# Designing a minibinder against a bacterial DUF2635 protein

The target is a bacterial protein containing a DUF2635 domain, and the sequence used here may be only part of the full protein. The binder is a helical minibinder of 74 residues.

Target sequence: MKVLAAKGLKCPMEGKPRTYIPDSGEPVEVSDGSTYYRRLIADGSLVLEAQDSSSAIEQKSEQKPTEKDKGGRK

Starting binder: SAEYYVPEYLEVFAEEPDNNMIRPVINVILDVKSKKVLEEALRSAEKYMKTAKPEKKKHLAEIRDVIRKRIAQQ

Structure prediction before any mutation:
């Protein structure tokens, strides 16, 4: 998953306390199975960055994480 | 988990002149399950406070208080 730090925050990479995730510009790829990154995302310290179109579109289409069957589920 | 890197996170945080890394440090502490790691983190925070500039001492005191609370909740 790709993330940016919240503006003005310094969020180190897991296991690299001297390497910061940027708070602007290009998102950085991080492990999506990491408790460290998941907690920072949940806390708002890291922001999941949807890519240009595909990730943003996915967010709109996913408006439901509970729907695994998109076809005719309503 | 970043649990094994908590001491390094505190070291880097203590070196930073600003408070922009405080959230990741707090979140690592909140995610720590080992009381021993919390106790080591507490000692490190208190050690860094002894030589920190007043501004940084206040930043470290916030971390120290979070660690104390986590230890007390164990």
């Amino acid at each position: 998953m790709k993330v940016l730090a919240a503006k003005g925050l310094k969020c180190p990479m897991e296991g690299k306390p001297r390497t910061y995730i940027p708070d602007s510009g290009e998102p950085v790829e991080v492990s999506d199975g990491s408790t460290y990154y998941r907690r920072l995302i949940a806390d708002g310290s890291l922001v999941l960055e949807a890519q240009d179109s595909s990730s943003a579109i996915e967010q709109k289409s996913e408006q439901k994480p509970t729907e695994k069957d998109k076809g005719g589920r309503k | 988990s970043a649990e094994y890197y908590v001491p390094e996170y505190l070291e880097v945080f203590a070196e930073e002149p600003d408070n922009n890394m405080i959230r990741p440090v707090i979140n690592v502490i909140l995610d720590v399950k080992s009381k021993k790691v919390l106790e080591e983190a507490l000692r490190s925070a208190e050690k860094y406070m002894k030589t920190a500039k007043p501004e940084k001492k206040k930043h470290l005191a916030e971390i120290r208080d979070v660690i104390r609370k986590r230890i007390a909740q164990q």

The site on the target combines a long loop, from Gly8 to Tyr20, with a helical face bearing Thr35, Tyr36, Arg39, Leu40 and Asp43, followed by Gly44 and Ser45. All structures and binding effects described here are computed predictions, and none has been measured. Each candidate adds its mutations to the best design so far and is compared with it.

## 1. E11D+V12T+P24I

In the binder's first helix, Glu11 grazes target Arg18 and Val12 rests against target Pro17 and Arg18. Pro24, in the second helix, sits against target Cys11, Pro12 and Leu40.

With these mutations, the binder is expected to bind less tightly, so the starting design stays. The complex cannot be modelled reliably. A branched isoleucine may crowd position 24, or threonine may be too polar for position 12.

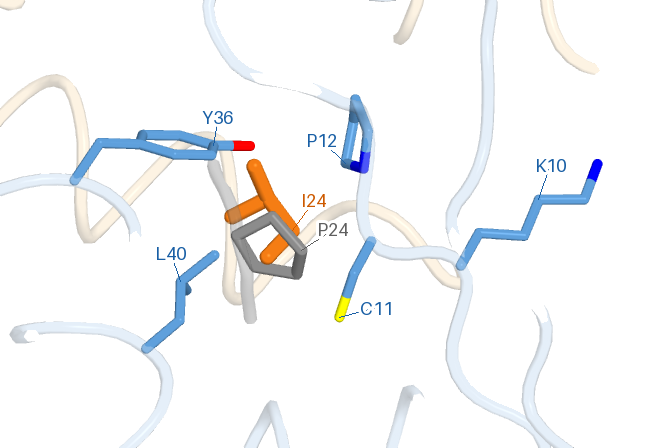
P24I near target Cys11, Pro12 and Leu40, with the old side chain in gray, the new one in orange and target residues in blue. Here and below, any dashes link polar atoms that lie close in one sampled model; the discussion ignores those that don't recur across predictions.

## 2. N20S+P24A+D31S

Binder loop residue Asn20 lies along target Leu9 and Lys10, hydrogen bonding to the backbone of Gly8 and Lys10. In the second helix, Pro24 meets target Cys11, Pro12 and Leu40, and Asp31 forms a salt bridge with target Arg39.

Predicted binding after these mutations is better than that of the starting design, and all three carry forward. Ser20 preserves the asparagine's contacts, Ala24 touches the target only lightly, and Ser31 gives up the salt bridge. Smaller side chains may let the helix settle more comfortably, but the contacts do not explain the gain.

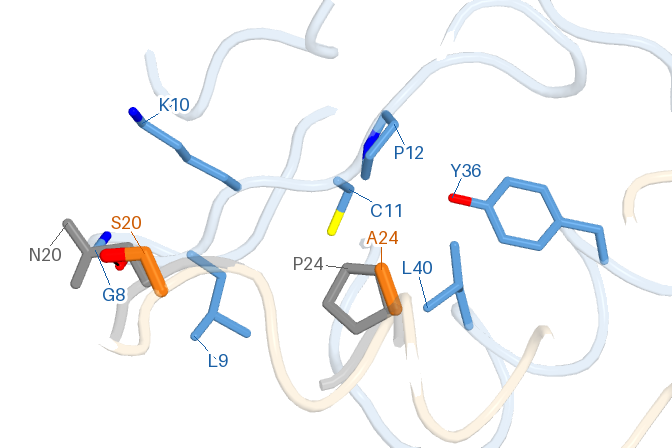
P24A and N20S beside target Gly8 to Pro12, Tyr36 and Leu40.

## 3. E16D+R23N+S31R

Binder loop residue Glu16 pairs with target Lys10 and hydrogen bonds to target Tyr20. Arg23, in the second helix, lies against target Leu9, forms a salt bridge with Asp43, and hydrogen bonds to the Asp43 backbone and Ser45. Binder Ser31 just reaches target Arg39.

When introduced into this binder, the set impairs predicted binding and is dropped. No dependable binding mode emerges. The shorter residues at 16 and 23 may fall short of their partners, and Arg31 would bring positive charge toward target Arg39.

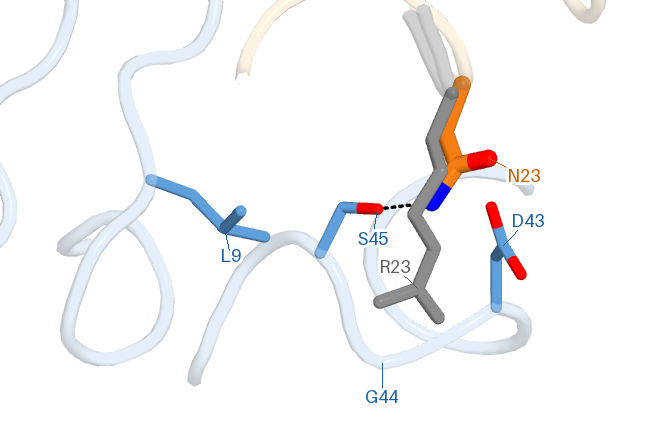
R23N near target Leu9, Asp43 and Ser45.

## 4. E16N+R23H+L30F

Binder Glu16 and Arg23 form salt bridges with target Lys10 and Asp43, respectively. Leu30, in the second helix, brushes target Arg39.

With these mutations, the binder is expected to bind less tightly, and they are not kept. Asn16 has no lasting contact, His23 only skims target Leu40, Asp43 and Ser45, and Phe30 remains marginal. Losing both salt bridges is the likely cost.

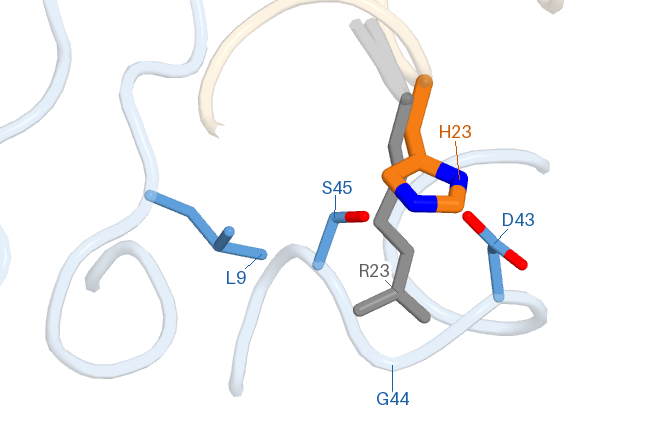
R23H beside target Leu9, Asp43 and Ser45.

## 5. E11D+R23H+L30V

Binder Glu11 and Leu30 make slight contact with target Arg18 and Arg39, respectively, while Arg23 engages target Leu9, Asp43 and Ser45.

Predicted binding is worse than that of the best design so far, which stands. The binder's placement is uncertain. His23 is the likeliest cause, since histidine is shorter than arginine and mostly uncharged at neutral pH.

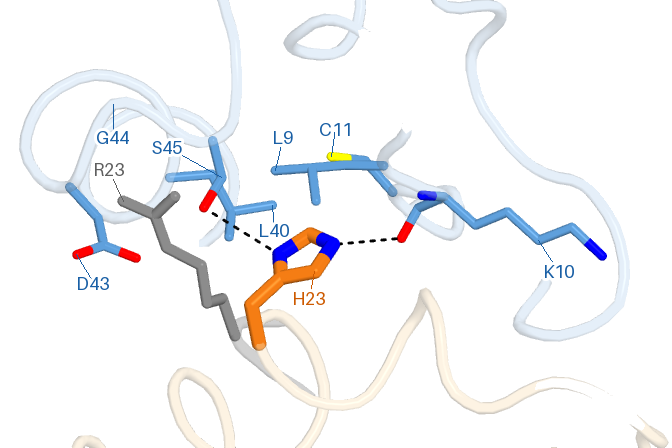
R23H among target Leu9 to Cys11, Leu40 and Asp43 to Ser45.

## 6. Y5N+E15Y+R23S

Binder Tyr5, in the N-terminal loop, leans on target Gly15. Glu15, in the first helix, pairs with target Arg18, and Arg23 with target Asp43.

Introduced together, these mutations impair predicted binding and are discarded. The model finds no convincing arrangement, plausibly because neither tyrosine nor serine can replace the charge it removes.

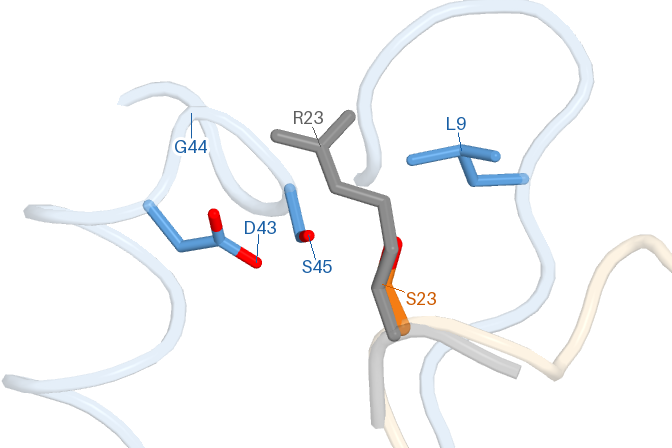
R23S near target Leu9, Asp43 and Ser45.

## 7. S31D+K35R+K69A

Binder Ser31 lightly touches target Arg39. Lys35 and Lys69, in the binder's third and fourth helices, have no persistent contact with the target.

With these mutations, the binder is expected to bind less tightly, so Ser31 stays. Asp31 regains the salt bridge to target Arg39 and hydrogen bonds to Thr35 and the Tyr36 backbone, but also comes near the like-charged Glu14. Binder Glu8 gains a salt bridge to target Arg18, while binder Ala2 loses a backbone hydrogen bond to Glu14 and Arg23 leaves Leu9.

Repulsion and these losses may outweigh the new bonds. Arg35 and Ala69 remain off the interface, though indirect effects are possible.

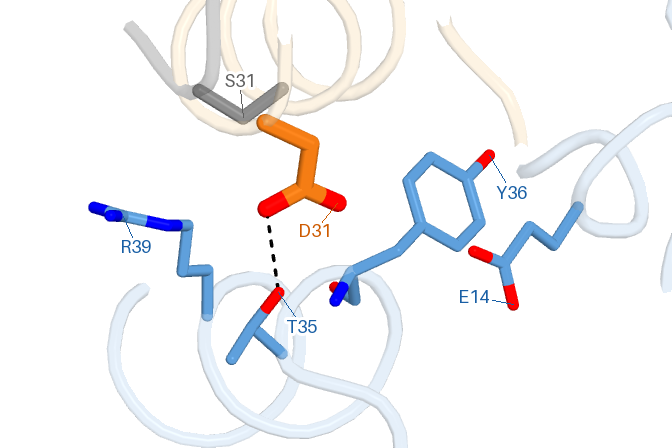
S31D among target Glu14, Thr35, Tyr36 and Arg39.

## 8. Y5K+E15F+R23D

Binder Tyr5 lies against target Gly15, and Glu15 and Arg23 form salt bridges with target Arg18 and Asp43, respectively.

Predicted binding after these mutations is worse than that of the best design so far, and they are set aside. Lys5 contacts target Pro17, Phe15 finds no stable partner, and Asp23 sits close to target Asp43. Binder Ala2 and Ser20 also lose packing against target Tyr36 and Lys10. Removing salt bridges and placing acid beside acid probably both hurt.

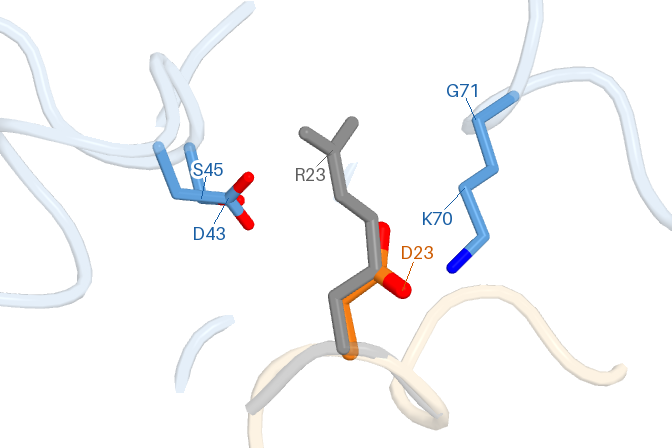
R23D near target Asp43 and Ser45, with the old binder laid onto the new pose.

## 9. Y4L+V6P+E55S

Binder Tyr4 is in the N-terminal loop, Val6 in the first helix and Glu55 in the fourth. None makes consistent contact with the target.

When introduced into this binder, the set greatly improves predicted binding, and all three mutations carry forward. Leu4 nestles against target Glu14 and Tyr36, and binder Asn27 and Ser31 now also meet Tyr36. Binder Ala2 loses its contacts with Glu14 and Tyr36, and Tyr5 leaves target Gly15.

Closer packing around the Tyr36 ring is a plausible explanation. Pro6 and Ser55 stay off the interface, but proline could stiffen the start of the helix, so Leu4 cannot be credited alone.

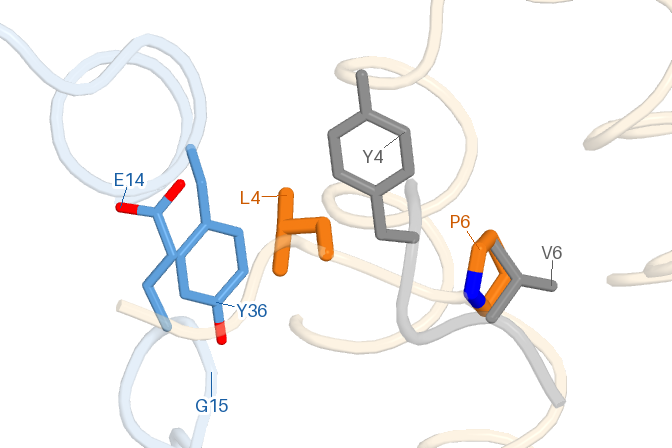
Y4L and V6P near target Glu14, Gly15 and Tyr36.

## 10. L4R+R23T+N27Q

Binder Leu4 contacts target Glu14 and Tyr36, and Arg23 pairs with target Asp43. Asn27, in the second helix, fits against target Tyr36, Arg39 and Leu40 and hydrogen bonds to Asp43.

With these mutations, the binder is expected to bind far less tightly, and none is retained. There is no trustworthy model of the complex. The mutations may disturb both the packing around Tyr36 and the polar network at Asp43.

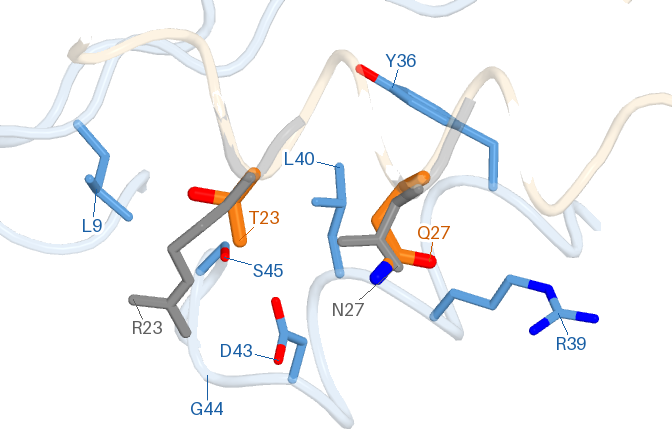
N27Q and R23T near target Leu9, Tyr36, Arg39, Leu40 and Asp43.

## 11. Y9M+E11D+R23K

Binder Tyr9, in the first helix, lies against target Pro12 and Pro17 and hydrogen bonds to the backbone of Met13 and Gly15. Binder Glu11 grazes target Arg18, and Arg23 bonds with target Asp43 and Ser45.

Predicted binding is far worse than that of the best design so far, which is unchanged. The binder has no well-defined position. Methionine lacks tyrosine's ring and hydroxyl, and lysine keeps arginine's charge without its broad hydrogen-bonding group, so either could be responsible.

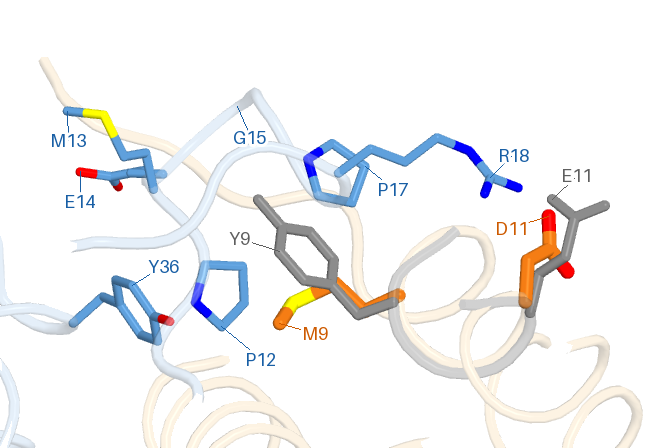
Y9M and E11D near target Pro12 to Gly15, Pro17 and Arg18, with the variant laid onto the earlier design's pose.

## 12. Y9R+E16R+A24L

Binder Tyr9 sits against target Pro12 and Pro17, Glu16 bonds with target Lys10 and Tyr20, and Ala24 touches target Pro12.

Introduced together, these mutations severely impair predicted binding and are dropped. The modelled placement is unreliable. Beyond the loss of the tyrosine, Arg16 may repel target Lys10, and Leu24 may be too bulky.

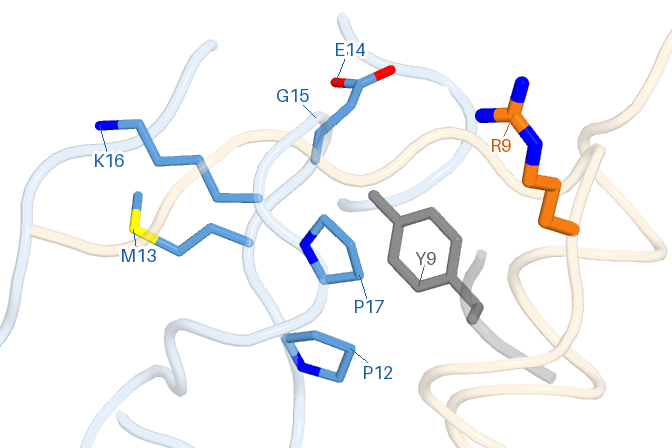
Y9R beside target Pro12 to Pro17, with the variant laid onto the earlier design's pose.

## 13. Y9I+E16K+L30I

Binder Tyr9 bonds to the target loop's backbone, and Glu16 pairs with target Lys10. Binder Leu30 now lies against target Arg39, with a backbone hydrogen bond to it.

With these mutations, the binder is expected to bind much less tightly, so they are not kept. No credible complex results. Isoleucine cannot make tyrosine's side-chain hydrogen bonds, and Lys16 probably turns attraction into repulsion.

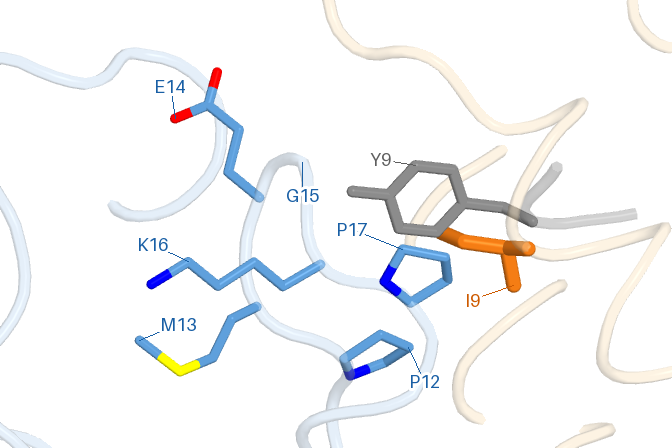
Y9I beside target Pro12 to Pro17.

## 14. S20N+R23E+N27R

Binder Ser20 shares a backbone hydrogen bond with target Lys10. Binder Arg23 and Asn27 both bond with target Asp43, and Asn27 also meets Tyr36, Arg39 and Leu40.

Predicted binding is far worse than that of the best design so far, and the candidate is discarded. Asn20 adds contacts with target Gly8 to Lys10, and binder Asp18 gains a salt bridge to Lys10. Arg27 keeps its packing and forms a salt bridge with Asp43, but Glu23 puts negative charge beside that aspartate. Moving the arginine one helical turn apparently cannot compensate for reversing the charge at 23.

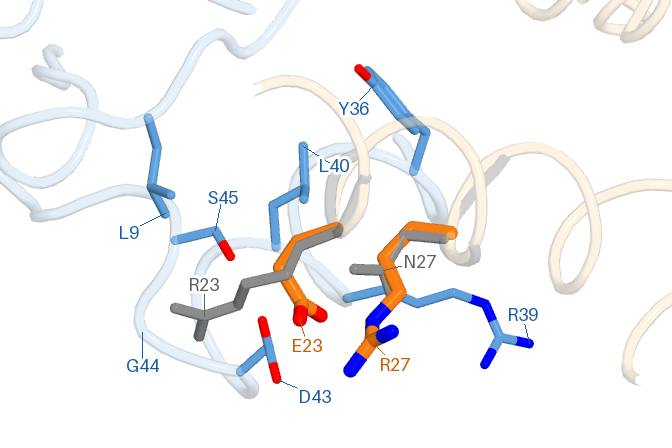
N27R and R23E near target Leu9, Tyr36, Arg39, Leu40 and Asp43.

## 15. Y9I+E16K+L30F

Binder Tyr9 contacts target Pro12, Met13, Gly15 and Pro17, Glu16 engages target Lys10 and Tyr20, and Leu30 meets target Arg39.

When introduced into this binder, the set sharply impairs predicted binding and is left behind. The binding mode is unresolved. Only position 30 differs from candidate 13, which suggests that the shared Y9I+E16K pair is the problem.

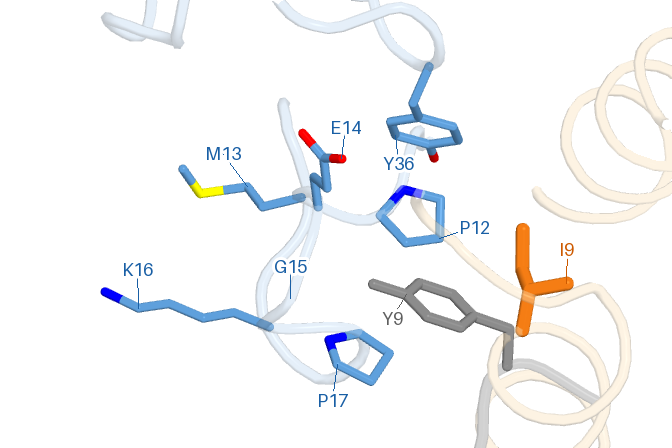
Y9I near target Pro12 to Pro17 and Tyr36.

## 16. A2H+Y9V+V12F

Binder Ala2, in the N-terminal loop, has no regular partner. Tyr9 lies against target Pro12 and Pro17 and bonds to the backbone between them, while Val12 touches target Pro17 and Arg18.

With these mutations, the binder is expected to bind far less tightly, and they are not adopted. Val9 loses hold of the target, whereas Phe12 keeps the valine's partners and His2 adds a backbone hydrogen bond to target Gly15. Binder Leu4, Ser20 and Met21 gain contacts with target Pro12, Leu9 and Lys10, respectively, and Ala24 leaves Pro12. These shifts seem unable to replace the tyrosine.

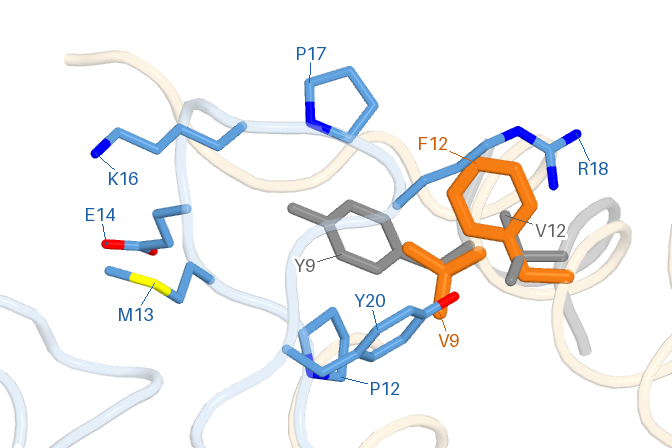
Y9V and V12F near target Pro12, Met13, Pro17 and Arg18.

## The resulting design

The best design overall is candidate 9, which carries Y4L+V6P+N20S+P24A+D31S+E55S. Its predicted binding is far better than that of the starting binder, and its interface is modelled with confidence.

Final binder: SAELYPPEYLEVFAEEPDNSMIRAVINVILSVKSKKVLEEALRSAEKYMKTAKPSKKKHLAEIRDVIRKRIAQQ

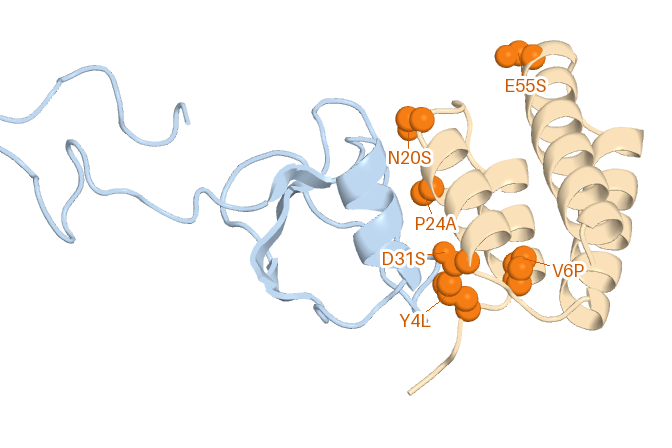
The whole final complex, with the target in pale blue, the binder in pale orange and side chains that differ from the start as orange spheres.

## What this target wants from a binder

Along the target's loop, the predictions favor tyrosine at binder position 9, whose ring meets Pro12 and Pro17 while it hydrogen bonds to the backbone. They also favor glutamates at binder positions 15 and 16, facing target Arg18 and Lys10. Binder Val12 and Met21 add nonpolar contact with the prolines, and Ser20 pairs with the target's backbone.

On the helical side, the predictions favor arginine at binder position 23, long and charged enough to link target Leu9, Asp43 and Ser45, with Asn27 alongside. Binder Leu4, Asn27, Val28 and Ser31 gather around target Tyr36, and Leu30 meets target Arg39. Small residues appear to suit binder positions 24 and 31.

The predictions argue against replacing binder Tyr9 or Arg23, or placing an acid at 23, a base at 16 or a bulky residue at 24. Extra salt bridges do not by themselves improve predicted binding. Because every candidate changes several residues at once, each preference for a single position remains an inference.